The target is a GIY-YIG nuclease family protein from Candidatus Saccharibacteria bacterium.

Target sequence: MALSTKTNLGNHQFTGPHRDASSLPALSGVYIITRLVNNQHEIIDVGESSNIAQRIPSHDRMNQWERVANDGFHVWTLLANATQRMLIEQAHRLAYNPVCGER

Starting minibinder: MSSELEKFYEELVKKLDEFIKDIYKAHKKAFKKILRAIEEDEGGELSDEEKEEMKEKVKKRFLKFLNDLLEIYNRIRKLLKELYEELMNQ

Backbone model:
Amino acid sequence: MALSTKTNLGNHQFTGPHRDASSLPALSGVYIITRLVNNQHEIIDVGESSNIAQRIPSHDRMNQWERVANDGFHVWTLLANATQRMLIEQAHRLAYNPVCGER
Amino acid sequence: MSSELEKFYEELVKKLDEFIKDIYKAHKKAFKKILRAIEEDEGGELSDEEKEEMKEKVKKRFLKFLNDLLEIYNRIRKLLKELYEELMNQ
Repeated sequence: MALSTKTNLGNHQFTGPHRDASSLPALSGVYIITRLVNNQHEIIDVGESSNIAQRIPSHDRMNQWERVANDGFHVWTLLANATQRMLIEQAHRLAYNPVCGER
Repeated sequence: MSSELEKFYEELVKKLDEFIKDIYKAHKKAFKKILRAIEEDEGGELSDEEKEEMKEKVKKRFLKFLNDLLEIYNRIRKLLKELYEELMNQ
């Protein structure tokens, strides 16, 4: 399944949703956190990590995600190298202005 | 295949990544300072509408910078890979 996004860097396809930590890639990339609003995914956070599978389960914003997404949150991933993930993450923050994380 | 050539290639990629990261961080820092200065409006000269318009212009310029930086990075990575493969007789 895919989450499609659009930023100034182009169109992006994220893989997911990842409901189990075991399905998260232990790889470098960008992650998107969504909640469902009227059966549509709304982006609530964006981040990047050298190892998504390690980052997500111990994430310092997990409680924030749980408060914002009453019916649970969904995780989506896009693999990218260190330079790419930095730029892609920032472009998504500016495009979607997610309610969680740094402004 | 030469292990020295491979090490040189890997060093060039590492240097490129460091260079791009430094440029990005410097521009992001400046971008955040500019947004903060607009919001704080020390002279009290800007309406809420004017503040939002200025912030949108700054955000659009920073988004263009991100696009340009990624494009340049990808072009250089492609060139480095093509040169490496050519030297390895590919």

All structures and binding effects here are computed, and it would take experiments to confirm them.

## Step 1: Tyr24Ala, Leu69Ala and Tyr73Asp

The starting binder is our first reference, the design to beat. Its Tyr24 rests on target Met86, Leu87 and Gln90, hydrogen-bonding to the last, and its Leu69 grazes target Leu87. Its Tyr73 lies against target Asn81 and Thr83, hydrogen-bonding to the former.

True or false: these substitutions would cost predicted binding? True, a great deal of it. No reliable complex emerges. Losing two aromatic rings is a plausible cause, though the three effects can't be separated.

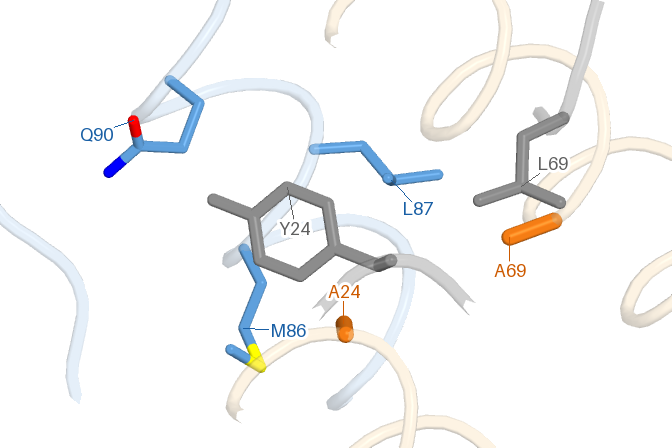
Tyr24Ala and Leu69Ala beside target Met86, Leu87 and Gln90, with old side chains gray, new ones orange and target residues blue. Each close-up shows one of several predicted models, with close polar atoms joined by dashes; the description keeps to bonds found in a majority of the models.

## Step 2: Asn67Trp

Asn67, on the binder's second helix, only brushes target loop residues Asn8 and Leu9. If built, would the tryptophan variant beat the reference? Probably not; they are predicted to be about even. The ring settles on target Leu9, but an added contact need not bring a net gain.

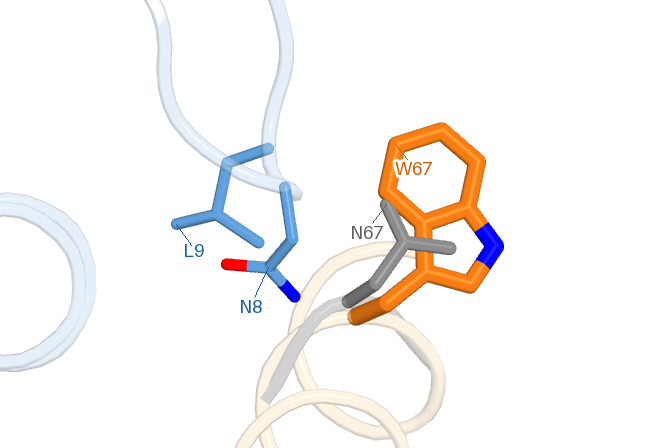
Asn67Trp beside target Asn8 and Leu9.

## Step 3: Tyr24Phe, Lys59Tyr and Lys60Gln

On the binder's first helix, Tyr24 gives up the hydroxyl available for bonding to target Gln90. On its second, neither Lys59 nor Lys60 has a steady partner.

Does this trio undermine the reference's predicted binding? No, it builds on it, and all three substitutions enter the new reference. Binder Phe24 still covers target Met86, Leu87 and Gln90, while Tyr59 reaches target Leu94 and Arg103. Binder Gln60 stays unengaged, and Phe31 loses touch with target Leu94. The new tyrosine's packing may explain the gain, but it isn't tested alone.

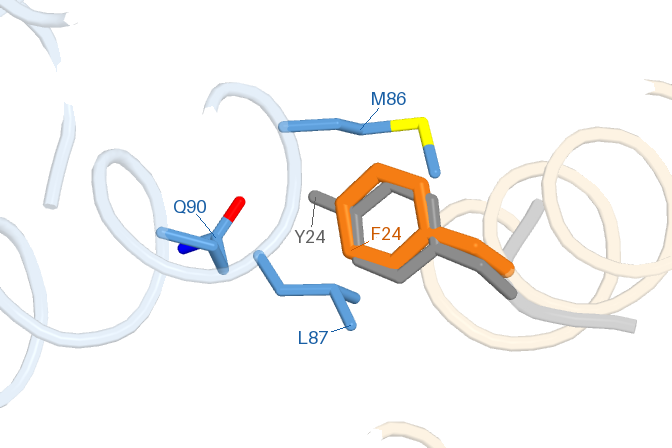
Tyr24Phe beside target Met86, Leu87 and Gln90.

## Step 4: Ile20Thr

Ile20, on the binder's first helix, leans against target Thr83. Is the threonine variant predicted to bind worse than the reference? Yes, worse. It touches the same residue, but a smaller, more polar side chain probably buries that surface less effectively.

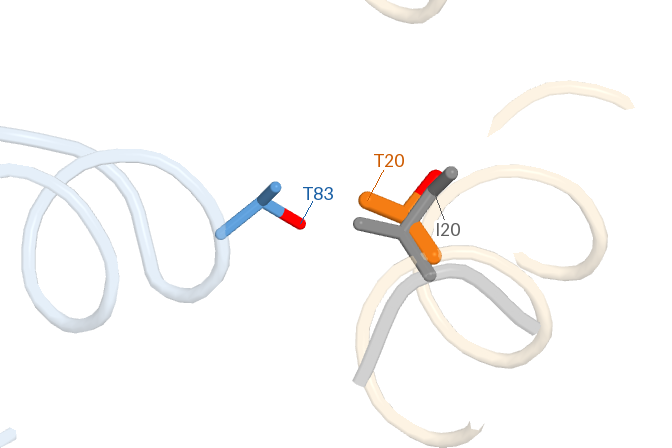
Ile20Thr beside target Thr83.

## Step 5: Asp17Tyr, Phe24Tyr and Tyr73Pro

Binder Asp17 hydrogen-bonds to target Thr83, and Phe24 covers target Met86, Leu87 and Gln90. Binder Tyr73 bonds to target Asn81 and touches Thr83.

Is it correct to say that this variant outperforms the reference? Incorrect; predicted binding is far poorer, with no convincing docked arrangement. Proline is a natural suspect, since it disrupts helices and removes the ring at position 73, though bulk at 17 could also interfere. The starting binder already accommodates tyrosine at 24.

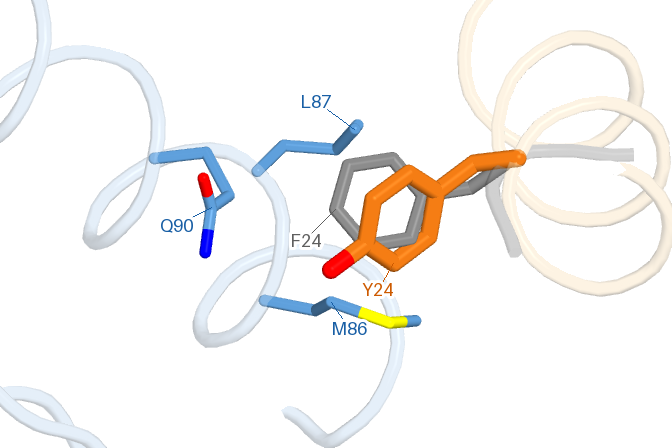
Phe24Tyr beside target Met86, Leu87 and Gln90.

## Step 6: Asn67Leu

Binder Asn67 still just skims target Asn8 and Leu9. True or false: leucine here would cost some binding? False; the binder gains predicted binding, and Leu67 joins the reference.

The new side chain nestles against target Leu9, pairing two hydrophobic groups. Tryptophan reaches that residue too, without a clear benefit, so leucine's size and shape probably suit the spot better.

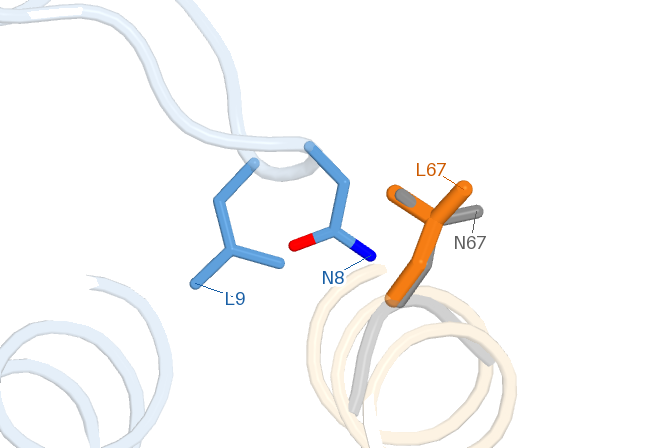
Asn67Leu beside target Asn8 and Leu9.

## Step 7: Lys21Asp, Glu56Gln and Leu69Gln

Binder Lys21 lies along target Met86, while binder Glu56 and Leu69 make glancing contact with target Arg103 and Leu87, respectively. Assuming this variant were built, would it beat the reference?

Probably not; it is predicted to fall far short, and can't be placed reliably on the target. Shortening the lysine and making the leucine polar may both remove useful nonpolar surface, but no single substitution can be blamed.

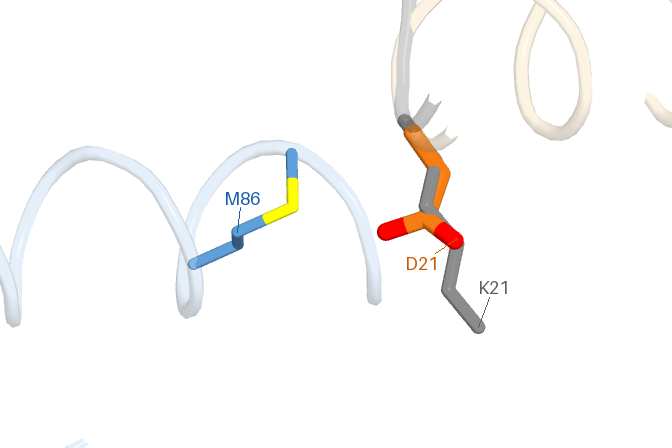
Lys21Asp near target Met86, with the variant overlaid on the reference's pose.

## Step 8: Leu70Phe

Leu70, on the binder's second helix, touches target Leu9 and Leu87. Does phenylalanine undermine what the reference does well? No, its predicted binding keeps pace, and the reference retains Leu70. The ring meets the same two leucines, suggesting that this hydrophobic patch accepts extra bulk without rewarding it.

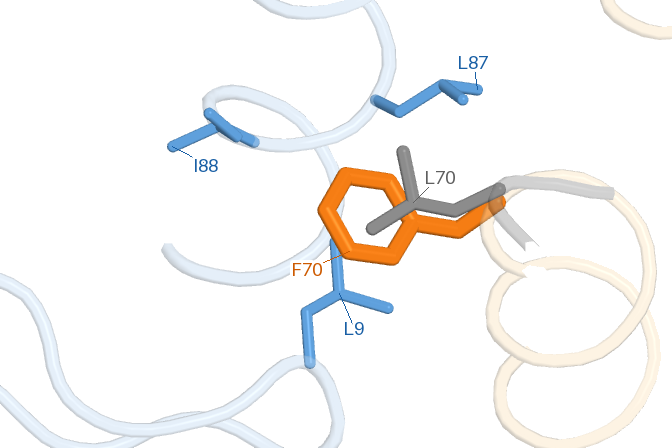
Leu70Phe among target Leu9, Leu87 and Ile88.

## Step 9: Asp17Ser

Asp17, on the binder's first helix, forms a hydrogen bond with target Thr83. Is the serine variant worse at binding? No, it is predicted to be better, and it becomes the reference.

Serine keeps the bond with a small, neutral group, which may be easier to pull out of water than a carboxylate. Farther away, binder Glu56 gains a salt bridge to target Arg103. Binder Leu63 shifts onto target Leu9 and Ala91, leaving Asn8 and Leu94 and giving up a backbone hydrogen bond to Asn8. The benefit could partly reflect this reseating.

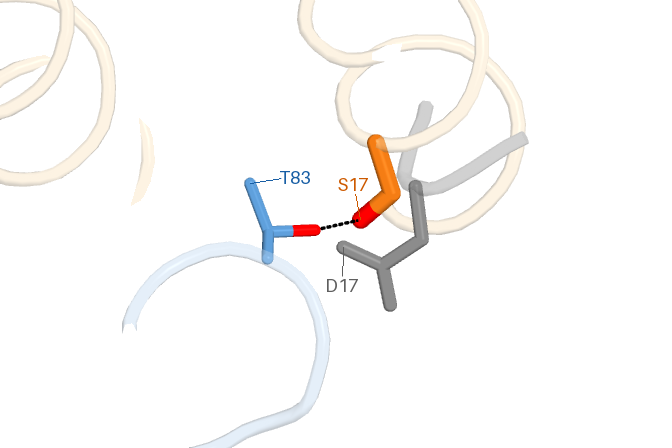
Asp17Ser beside target Thr83.

## Step 10: Lys21Tyr

Lys21, on the binder's first helix, rests against target Met86. Is it correct to say that tyrosine here outperforms the reference? Incorrect; it underperforms in predicted binding.

The ring still meets target Met86, but binder Leu63 slips back to target Asn8 and Leu94, away from Leu9, Ala91 and Ala95. A rigid ring may seat the binder less favorably than flexible lysine does.

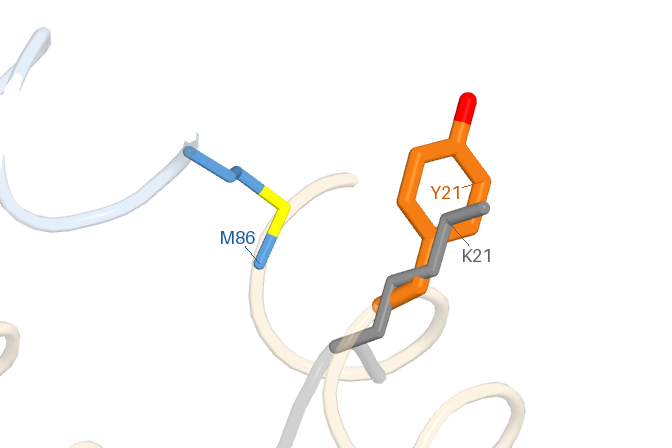
Lys21Tyr beside target Met86.

## Step 11: Lys21Ala, Leu63Phe and Leu69Met

Binder Lys21 contacts target Met86, and Leu63 fits against target Leu9, Ala91 and Ala95. Binder Leu69 by now sits against target Leu87.

True or false: replacing all three would cost binding? True, the predicted loss is large, and no trustworthy complex forms. Phenylalanine might crowd the target's alanines, or the other substitutions might loosen the packing; this step can't distinguish those explanations.

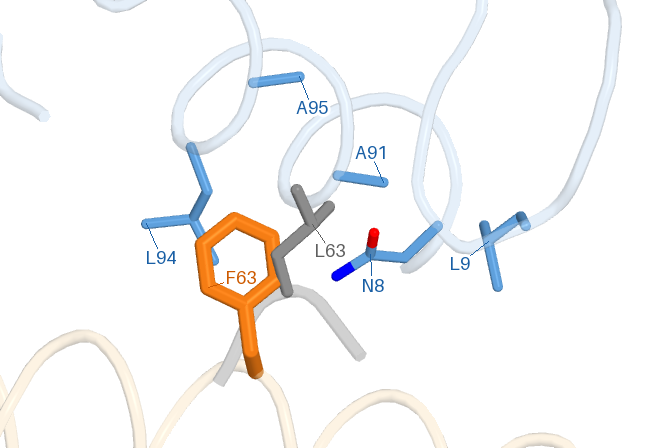
Leu63Phe among target Asn8, Leu9, Ala91, Leu94 and Ala95.

## Step 12: His27Phe, Tyr59Arg and Leu66Val

Binder His27 has no lasting target contact. Binder Tyr59 lies on target Leu94 and Arg103, and Leu66 on target Gln90 and Ala91. Would this variant, once built, beat the reference? Probably not; its computed binding falls short.

Binder Phe27 finds no steady partner, Arg59 only grazes target Leu94, and Val66 keeps leucine's partners while adding target Leu87. Binder Leu67 and Tyr73 pick up packing with target Ala91 and Asn81, respectively, but binder Leu63 leaves target Leu9 and the salt bridge to target Arg103 disappears. Trading a ring for a positive charge near that arginine may contribute.

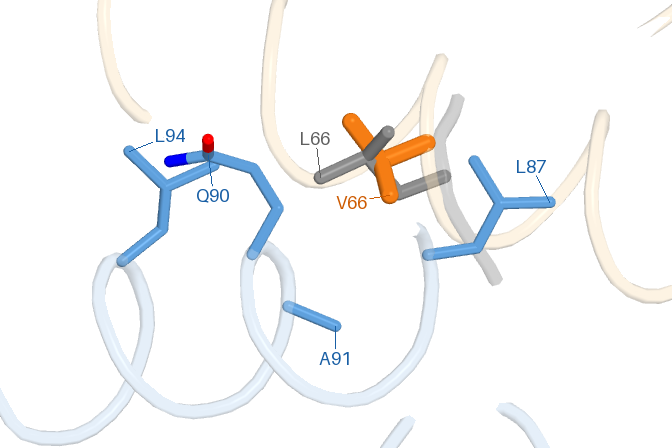
Leu66Val beside target Leu87, Gln90, Ala91 and Leu94.

## Step 13: Glu56His, Leu66Lys and Leu67Ile

Along the binder's second helix, Glu56 pairs with target Arg103, Leu66 meets target Gln90 and Ala91, and Leu67 touches target Leu9. Do these substitutions undermine predicted binding?

Yes, severely, leaving the binder without a dependable placement. Burying lysine's charge against the target helix is a likely penalty, although losing the acid and reshaping position 67 could add to it.

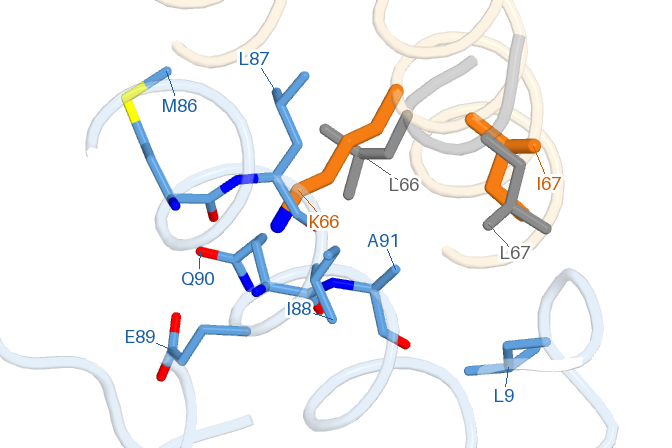
Leu66Lys and Leu67Ile overlaid on the reference's pose, near target Leu9 and Met86 through Ala91.

## Step 14: Leu69Phe

Leu69, on the binder's second helix, contacts target Leu87. Is the phenylalanine variant expected to bind worse than the reference? Yes, far worse.

The ring makes no steady target contact, and binder Ser17 and Ile20 both let go of target Thr83. Binder Leu63 moves from target Leu9 to Asn8, and a salt bridge from binder Lys32 to target Glu102 fails to compensate. With effects on both helices, the larger side chain may be disturbing how they sit together against the target.

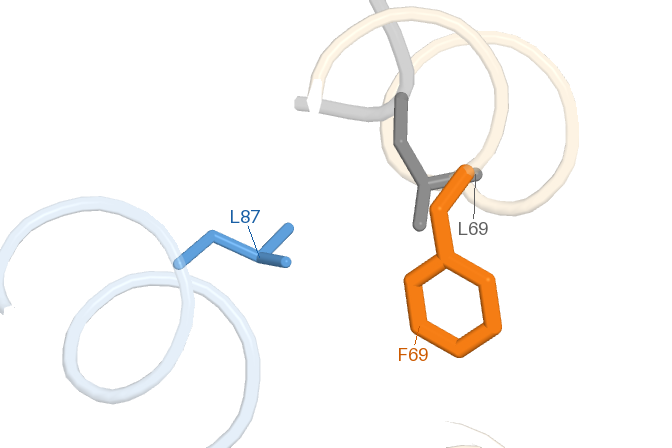
Leu69Phe near target Leu87.

## Step 15: Lys21Gly, Glu56Met and Tyr59Asp

Binder Lys21 touches target Met86, Glu56 forms the salt bridge to target Arg103, and Tyr59 covers target Leu94 and Arg103. Is it correct to expect this variant to outperform the reference?

Incorrect; modelled binding is much poorer, and no credible bound structure appears. Each substitution has a possible cost: glycine destabilizes helices, methionine can't form a salt bridge, and aspartate lacks tyrosine's broad face.

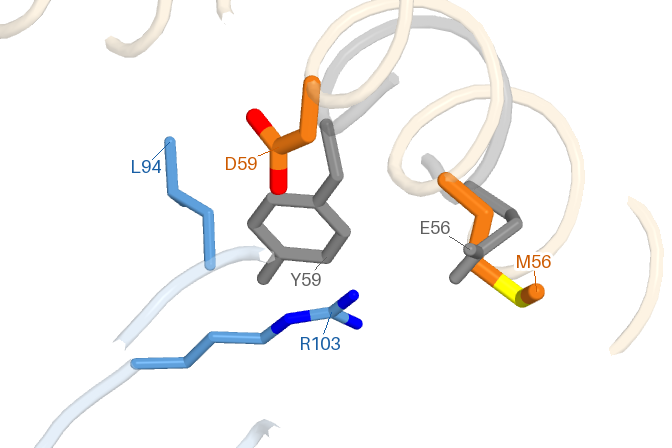
Tyr59Asp and Glu56Met overlaid on the reference's pose, near target Leu94 and Arg103.

## Step 16: Phe24Tyr, Glu56Arg and Phe62Ala

Binder Phe24 spans target Met86, Leu87 and Gln90, while Phe62 presses on target Gln90 and Leu94. Binder Glu56 pairs with target Arg103.

True or false: this combination would cost binding? True, predicted binding drops steeply, and the binder's position becomes uncertain. Alanine probably leaves a gap where the ring was, and arginine may repel target Arg103. Neither effect is isolated here, nor is that of the restored hydroxyl.

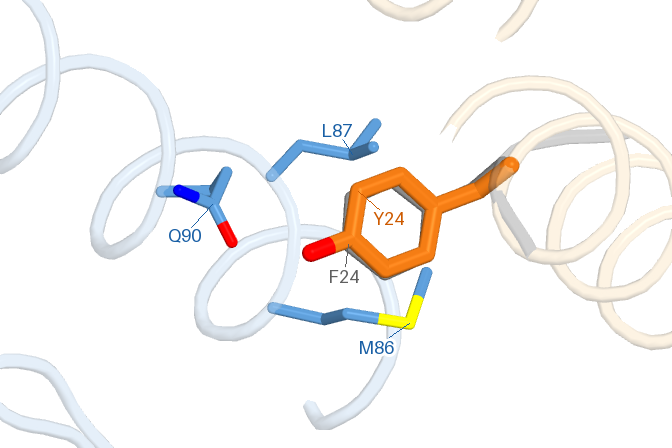
Phe24Tyr overlaid on the reference's pose, beside target Met86, Leu87 and Gln90.

## Step 17: Lys21Glu

This substitution reverses the charge of binder Lys21, which lies against target Met86. If built, would the variant beat the reference? Probably not; it is predicted to fall short.

Glutamate keeps the contact, and binder Lys32 gains a salt bridge to target Glu102. However, binder Leu63 abandons target Leu9, Ala91 and Ala95 for Asn8. Neutral tyrosine at 21 produces a similar shift, so negative charge alone is an unlikely explanation. The local contacts don't reveal why lysine does better.

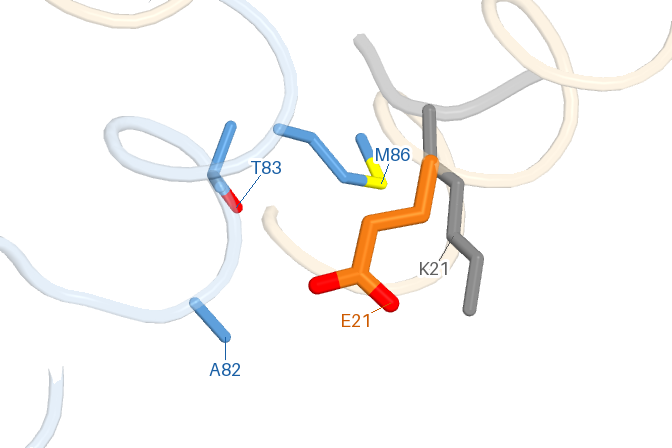
Lys21Glu near target Ala82, Thr83 and Met86.

## What this target wants

The best design is the reference from step 9, carrying Asp17Ser, Tyr24Phe, Lys59Tyr, Lys60Gln and Asn67Leu. It is predicted to bind far better than the starting binder, with a confidently modelled interface.

Final sequence: MSSELEKFYEELVKKLSEFIKDIFKAHKKAFKKILRAIEEDEGGELSDEEKEEMKEKVYQRFLKFLLDLLEIYNRIRKLLKELYEELMNQ

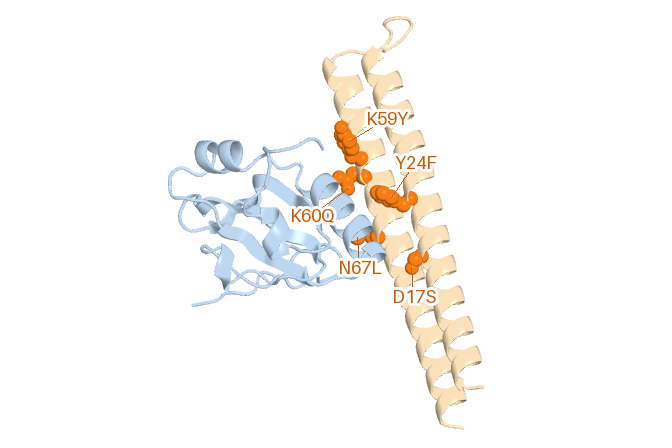
The final complex, with the target pale blue, the binder pale orange and side chains that differ from the start as orange spheres.

The predictions favor a largely hydrophobic face covering the target helix from Thr83 to Ala95 and the nearby Leu9. On the binder, that means aromatic rings at 24, 59 and 62, isoleucine at 20, and leucines at 63, 66, 67, 69 and 70. Single substitutions support the choices at 20, 67 and 69, and show that 70 also accepts phenylalanine. The rest are inferred from contacts and combined changes.

Around that face, the favored binder has a small, neutral serine at 17 bonding to target Thr83, lysine at 21 along target Met86, and an acid at 56 facing target Arg103. Binder Lys28, Tyr73 and Asn74 add hydrogen bonds to target Gln90, Asn81 and Gln84, respectively.

The predictions disfavor threonine at binder position 20, tyrosine or glutamate at 21, and especially phenylalanine at 69. More tentatively, they argue against stripping away interface rings, putting charge into the hydrophobic face, or placing proline or glycine in the helices.